# An Antibody Interface on a RidA-Family Protein

A leucine set in a loop of mostly polar and small residues was the most distinctive feature of this site. It belonged to a RidA-family protein from *Cloacibacillus evryensis*, and beside it ran a helix offering both greasy and charged side chains. The binder was an antibody Fv, one heavy-chain and one light-chain variable domain. Structures and outcomes alike were computed; nothing here was measured in a laboratory.

Target sequence: MAKNGTFHLGGNRMTRKVVNCDKVPPAIGSYSQGVWAGNLLFLTGVCGADAGSGEILGHGDIRVETKAAMETAKAMLASEGLTFDNVVNARIYITSFDDFKKIDEVYRSYFTAPYPARATVETAKLADGAHVEIVFVAYKE

Starting antibody: VH: EVQLVQSGAEVKKPGSSVKVSCKASGYDFLFQAIHWVRQAPGQSLEWIGYIYPAFGLTDYNQKFKNRATLTVDNPTNTAYMELSSLRSEDTAFYYCVNPGYDNDYWGQGTLVTVSS VL: DIQLTQSPSTLSASVGDRVTITCRASESADDGDYNKITWFQQKPGKAPKLLMYAVSNLASGVPSRFSGSGSGTEFTLTISSLQPDDFATYYCQQRYGGRNSFGQGTKVEVK

This is the structural model for those sequences.
Amino acid sequence: MAKNGTFHLGGNRMTRKVVNCDKVPPAIGSYSQGVWAGNLLFLTGVCGADAGSGEILGHGDIRVETKAAMETAKAMLASEGLTFDNVVNARIYITSFDDFKKIDEVYRSYFTAPYPARATVETAKLADGAHVEIVFVAYKE
Amino acid sequence: EVQLVQSGAEVKKPGSSVKVSCKASGYDFLFQAIHWVRQAPGQSLEWIGYIYPAFGLTDYNQKFKNRATLTVDNPTNTAYMELSSLRSEDTAFYYCVNPGYDNDYWGQGTLVTVSS
Amino acid sequence: DIQLTQSPSTLSASVGDRVTITCRASESADDGDYNKITWFQQKPGKAPKLLMYAVSNLASGVPSRFSGSGSGTEFTLTISSLQPDDFATYYCQQRYGGRNSFGQGTKVEVK
């Protein structure tokens, strides 16, 4: 076996263990719906998208859009046998902090204390005309 | 696979209402919108609106907003389109549509004829 | 609230011809990642059939003689070599936030 300073390359690429939930829009770009790294599940950012067409729902009503985003995440978690109780981190991207209270009211209704670690950031623009996008990391023992 | 099966043709008098049903199968009904589109014989397609079953969320073409009502019965995977105050100009084929990312599924169409 | 205007309204062509149909939107609906201009084919007595989605992608089972292009407010559907099965009416559609608009249609008929 290598003793010290020997470069150890096994010759194999890591194969990603991915999420393939059919209740949410398929991954049509250079991304997966989610990827497992050990016991951590890194989910793609969720928007309030129609599961068939990918259209953002509730355009102009941020509570509806946020609910659709959260239900999308719920479906992805459930496809892996998880719930929001498994979520340990959330990053919330919004296009206006004027919407924050409305988004937070919907978001928090999916959790019980203690809550996941969280950051919220205002951005200039989100994909597909979304006004909220949420990125979750979940953990399974 | 995905199938949308609509109720049969109807003949109606002016001033009455019609309710067309659309039973969906082969996909998760709650999380995909059902759209309604009409086409008068020999004419262009005209979007009426959509309903997203999980929340009952609707949006309508402004032309129809005061006369069209979209509903769902989630236990039976059935969508409904009701059009009130019918006029002869409402004579058309009415379609339910499940738009997909790379494929659309259309019902077979329901002819509604409005005549005196 | 985007209006779509197709041209021409009617097009006479022969088998083997190259056919181009134009769809013009009253305003751009670019919402970040891609346009959602969609093309349909319709034959008499049948529901419309999806041909193209997201401007340039072929729908499942659609022959490669169909192609789409465009950006901003101008979009085209091209049939590189018209076949007997291609005599039909073609519609463009804009999808934005769940709302739909249709062009008025282009009938491709035998010359």

Residues were numbered sequentially along each chain. The leucine was target Leu57, contacted in the starting model by heavy-chain Tyr52. Heavy-chain Phe55 lay against the target helix at Lys67, Ala68 and Glu71, and heavy-chain Leu57 reached Val64. The light chain approached target Glu55 and Asp128. Each mutant below was compared with the template, meaning the best design so far, and replaced it only when predicted to bind better.

## The Helix and the Glycine Loop

The first mutant combined F55N and G100T, both in the heavy chain. In the template, Phe55 covered Lys67, Ala68 and Glu71 of the target helix, while Gly100 made only slight contact with target Gly52 and Ser53. The pair was predicted to bind about as well as the template, which was kept. Asn55 now touched Val64 instead of the three helix residues, and Thr100 rested against Gly52. Heavy-chain Tyr101 lost its contact with target Ile28. Gains and losses may have offset each other, but the paired changes could not be separated.

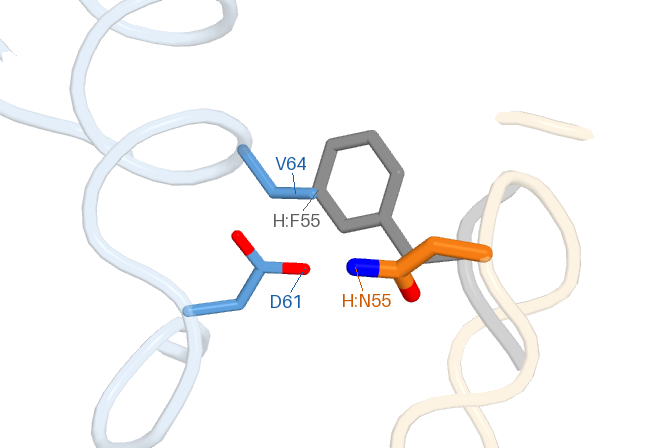
Heavy-chain F55N, with the old side chain in gray, the new one in orange, and target Asp61 and Val64 in blue. These views use one predicted model apiece and draw its polar contacts as dashes; a bond that most other predictions lack is treated as absent in the text.

## The Light Chain near Asp128

The next mutant carried D33S and K36R in the light chain. Asp33 had sat close to target Asp128, an unfavorable pairing of like charges, and Lys36 had only grazed target Glu55. Together the changes were computed to be neutral, and the template stayed in place. Yet the contacts looked richer: Ser33 hydrogen-bonded to Asp128, while Arg36 formed a salt bridge with Asp128, hydrogen-bonded to the backbone of target Ser53 and Gly54, and lay against Glu55. The contacts alone did not explain why these additions brought no predicted gain.

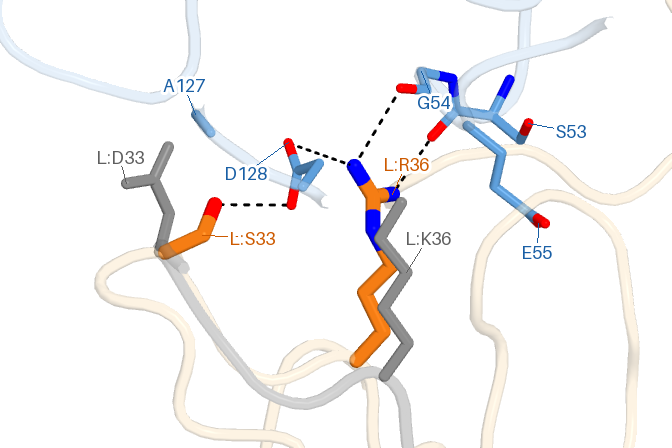
Light-chain K36R and D33S, shown with target Ser53, Gly54, Glu55, Ala127 and Asp128.

## Around Gly52 and Glu55

Heavy-chain G100R placed a long, positively charged side chain where Gly100 had made slight contact with target Gly52 and Ser53. This mutant was predicted neither to improve nor to impair binding, so the template was unchanged. Arg100 settled against Gly52, but the backbone hydrogen bond from light-chain Gly98 to target Glu55 disappeared. Arg100 formed no salt bridge, which may be why its charge brought no predicted benefit.

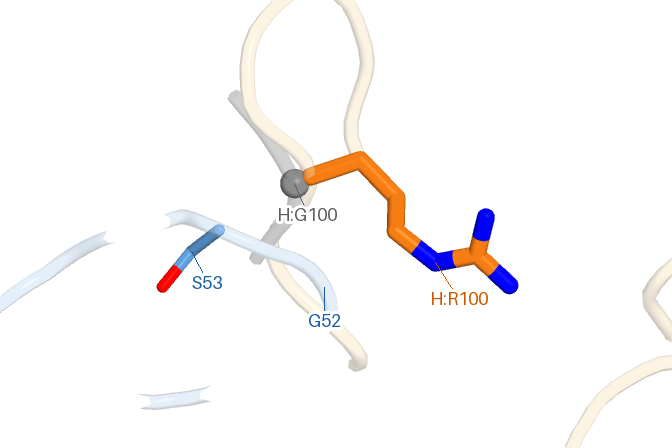
Heavy-chain G100R, shown with target Gly52 and Ser53.

Light-chain N100H changed a residue that had no steady contact with the target, although Glu55 lay nearby. The mutant was predicted to bind better than the template and became the new one. His100 hydrogen-bonded to Glu55 and lay against it. Elsewhere, the side chain of heavy-chain Tyr50 gained a hydrogen bond to the backbone of target Gly58, while light-chain Gly98 lost its backbone hydrogen bond to Glu55. A likely reason for the gain is that histidine, a polar ring that can also carry positive charge, suits an acidic neighbor.

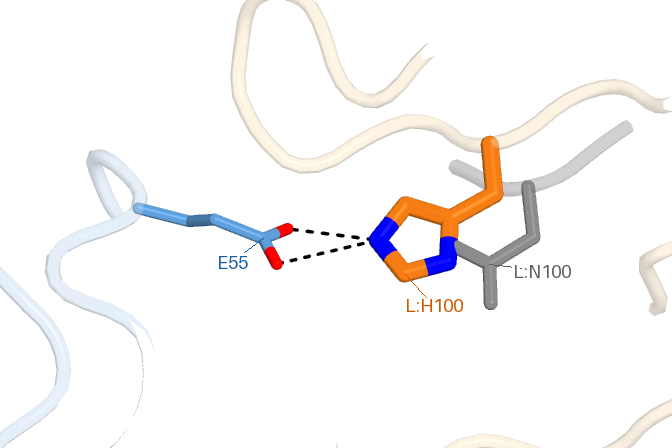
Light-chain N100H, shown with target Glu55.

## The Lysine Edge and the Heavy-Chain Loops

Heavy-chain F31S removed an aromatic ring that had rested on target Lys23. Phe31 had also paired with target Ala51, backbone to backbone. The mutant was expected to bind about as well as the template, which was retained. Ser31 kept the backbone pairing with Ala51 but lost the contact with Lys23. The ring's contact with lysine therefore seemed to contribute little in this template.

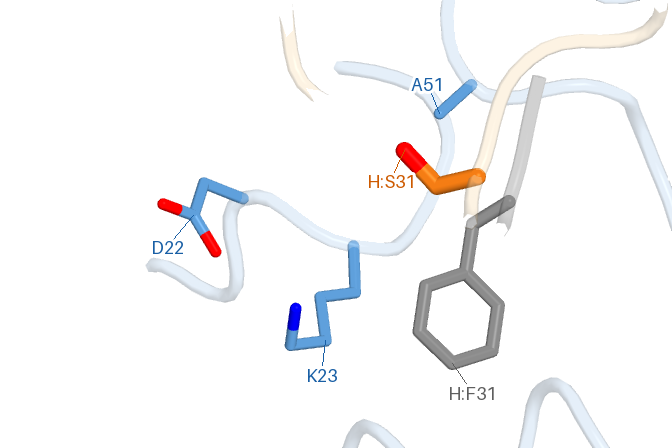
Heavy-chain F31S, shown with target Asp22, Lys23 and Ala51.

Heavy-chain P99R altered a residue that had made only light contact with target Asp50, Gly52, Ser53 and Glu55. The change was computed to be neither favorable nor unfavorable, and the template remained as it was. Arg99 stayed loosely placed near Asp50, Gly52 and Ser53 and no longer touched Glu55. Despite acidic residues in the area, it formed no salt bridge, so its charge probably went unused.

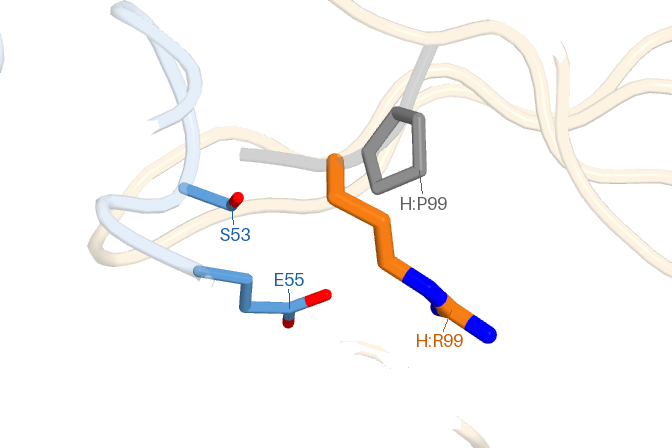
Heavy-chain P99R, shown with target Ser53 and Glu55.

## Between Leu57 and Val64

Heavy-chain L57R replaced a greasy side chain that, in the current template, lay against target Leu57, Gly58 and Val64. The change was predicted to weaken binding, and the template was kept. Arg57 made only loose contact with target Gly58, His59, Asp61 and Val64. Heavy-chain Phe31 also lost its contact with Lys23, and Tyr50 its hydrogen bond to the backbone of Gly58. A charged side chain was probably a poor substitute for a hydrophobic one beside Val64.

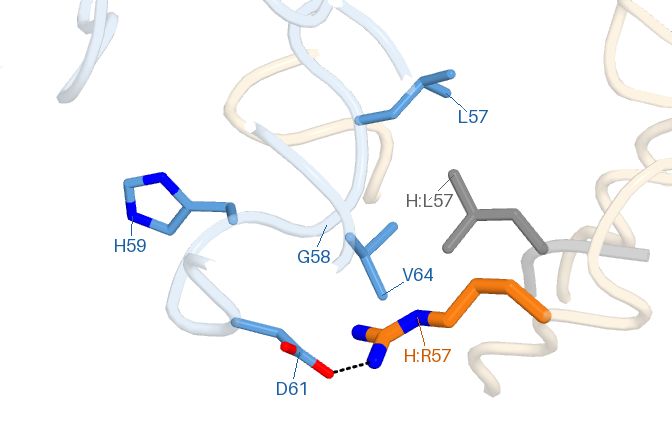
Heavy-chain L57R, shown with target Leu57, Gly58, His59, Asp61 and Val64.

Heavy-chain L57Y tested an aromatic residue at the same position, again replacing the leucine that touched target Leu57, Gly58 and Val64. This mutant was predicted to bind far better and became the template. Tyr57 lay against Gly58 and Val64, giving up the contact with target Leu57. Heavy-chain Phe31 reached target Glu71, and heavy-chain Asp28 touched Lys23, though it also came near the like-charged Asp22. The hydrogen bond from Tyr50 to Gly58 was lost. Tyrosine's broad ring probably suited this small, nonpolar patch.

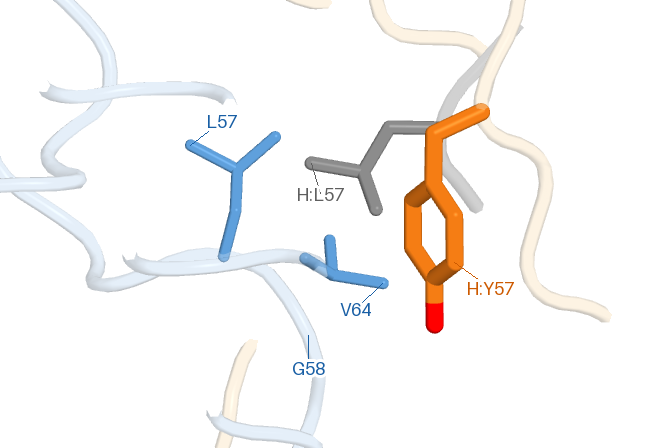
Heavy-chain L57Y, shown with target Leu57, Gly58 and Val64.

Heavy-chain Y50W exchanged one aromatic residue for a larger one. Tyr50 had lain against target Leu57. The mutant was predicted to bind far worse, leaving the template unchanged. Trp50 still touched Leu57, but the whole antibody shifted on the target. Heavy-chain Asp28 and Phe31 both lost Lys23, while light-chain Arg95 gained a salt bridge with Glu55. The bulkier tryptophan may not have fitted without disturbing the surrounding arrangement.

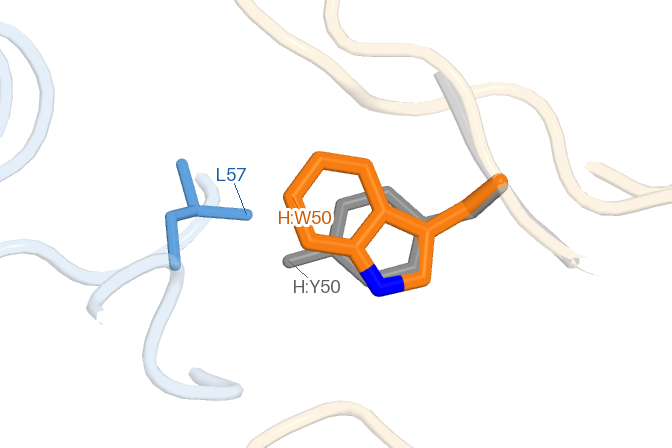
Heavy-chain Y50W, shown with target Leu57.

Heavy-chain F55Y added a hydroxyl group to the ring that, in this template, covered Val64, Lys67, Ala68 and Glu71. It was predicted to impair binding greatly, and the template was retained. Tyr55 kept Lys67, Ala68 and Glu71 but lost Val64, and heavy-chain Phe31 lost both Lys23 and Glu71. Other contacts appeared, including a salt bridge between light-chain Arg95 and Glu55. The listed contacts did not fully account for so large a drop.

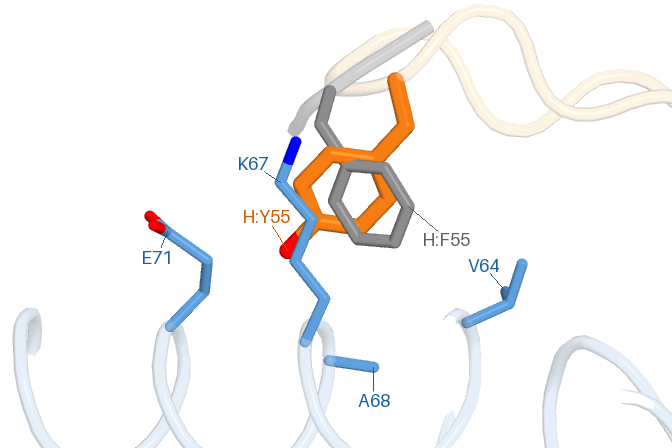
Heavy-chain F55Y, shown with target Val64, Lys67, Ala68 and Glu71.

Another mutant joined Y57N to G100R, both in the heavy chain. Tyr57 had lain against Gly58 and Val64, and Gly100 had lightly touched Gly52 and Ser53. Together the changes were computed to be highly unfavorable, so the template stood. Asn57 kept only Val64, Arg100 rested on Gly52, and the antibody shifted, with heavy-chain Asp28 and Phe31 losing Lys23. G100R alone had been neutral in an earlier template, so loss of the tyrosine ring is the likelier cause, though this pairing did not prove it.

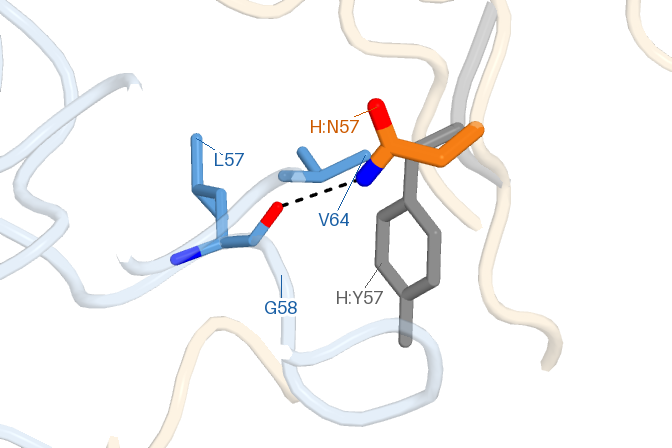
Heavy-chain Y57N, shown with target Leu57, Gly58 and Val64.

## The Light-Chain Flank

Light-chain N35K and G97Y were introduced together. Asn35 had no steady target contact, whereas Gly97 made a backbone hydrogen bond to target His59. The mutant was predicted to improve binding and became the template. Lys35 still had no steady contact. Tyr97 lay against Ile56, His59, Gly129 and His131, and its side chain hydrogen-bonded to the backbone of Gly129. Light-chain Asp33 now formed a salt bridge with target Lys125, and Gly98 regained its backbone hydrogen bond to Glu55. The new ring's wide contact suggests a role for Tyr97, but neither change was tested alone.

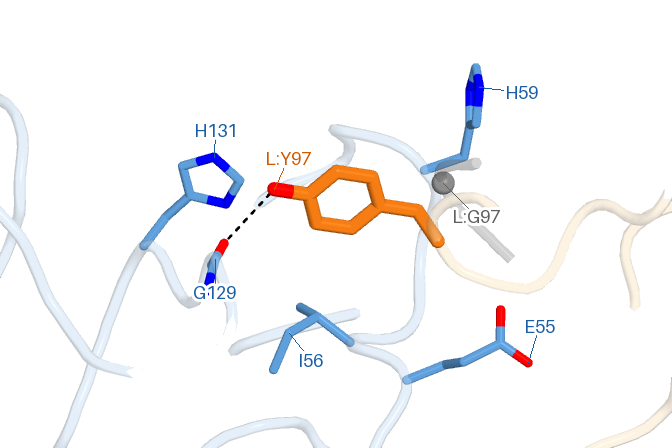
Light-chain G97Y, shown with target Glu55, Ile56, His59, Gly129 and His131.

## Leu57 and Its Neighbors

A further mutant paired heavy-chain Y52I with light-chain R99N. Tyr52 had covered target Leu57, and Arg99 had both touched and hydrogen-bonded to His59. The pair was predicted to weaken binding severely, and the template was kept. Ile52 still met Leu57, but Asn99 had no steady target contact, and heavy-chain Phe31 lost Lys23 and Ala75. Losing an aromatic ring and the arginine's hydrogen bond could each have contributed.

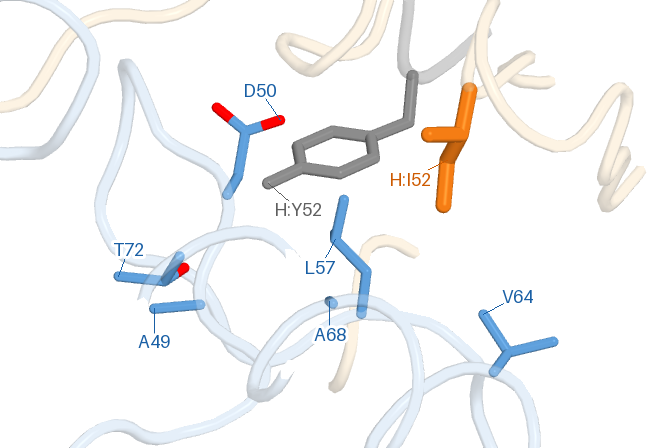
Heavy-chain Y52I, shown with target Ala49, Asp50, Leu57, Val64, Ala68 and Thr72.

Heavy-chain Y52K was then combined with light-chain Y34I. Tyr52 had rested on Leu57, and Tyr34 on Asp128 and Gly129. This mutant, too, was predicted to bind far worse, and the template was unchanged. Its modelled placement was too uncertain for new contacts to be read. Lysine's charge was probably ill suited to Leu57, but the effect of Y34I could not be separated.

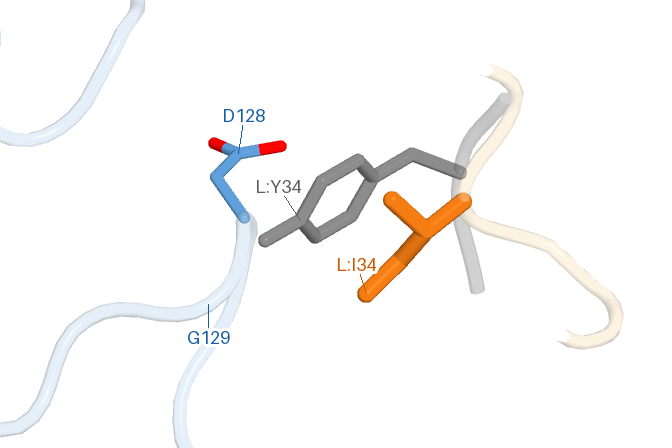
Light-chain Y34I, shown with target Asp128 and Gly129.

## What This Target Wants from a Binder

The best design overall was the mutant that added N35K and G97Y to a template already carrying N100H and L57Y. It was predicted to bind far better than the starting antibody.

Final antibody: VH: EVQLVQSGAEVKKPGSSVKVSCKASGYDFLFQAIHWVRQAPGQSLEWIGYIYPAFGYTDYNQKFKNRATLTVDNPTNTAYMELSSLRSEDTAFYYCVNPGYDNDYWGQGTLVTVSS VL: DIQLTQSPSTLSASVGDRVTITCRASESADDGDYKKITWFQQKPGKAPKLLMYAVSNLASGVPSRFSGSGSGTEFTLTISSLQPDDFATYYCQQRYYGRHSFGQGTKVEVK

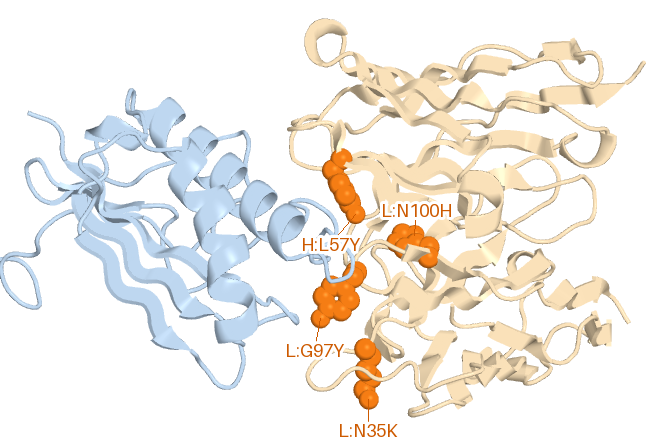
The whole final complex, with the target in pale blue, the antibody in pale orange, and side chains that differ from the start as orange spheres.

The predictions favored a heavy chain that set aromatic side chains around Leu57 and Val64. Position 57 gave the clearest lesson: tyrosine surpassed leucine, arginine was worse, and asparagine did badly alongside G100R. At position 50, tyrosine was preferred to the larger tryptophan. Tyrosine also appeared valuable at position 52, although both replacements there came with light-chain changes. Phenylalanine was the safer choice at position 55, since tyrosine was far worse; asparagine there, paired with G100T, had been neutral in the starting template.

On the light chain, the predictions favored histidine at position 100, facing Glu55. Tyrosine at 97 was promising across Ile56, His59, Gly129 and His131, with the doubt that it arrived with N35K. Arg99 and Tyr34 were best left in place, though neither was tested alone. Heavy-chain positions 31, 99 and 100 tolerated single changes in earlier templates, so they offered freedom but no predicted gain. What to avoid was charge beside Leu57 and Val64, extra bulk at position 50, and the assumption that more contacts must mean stronger predicted binding.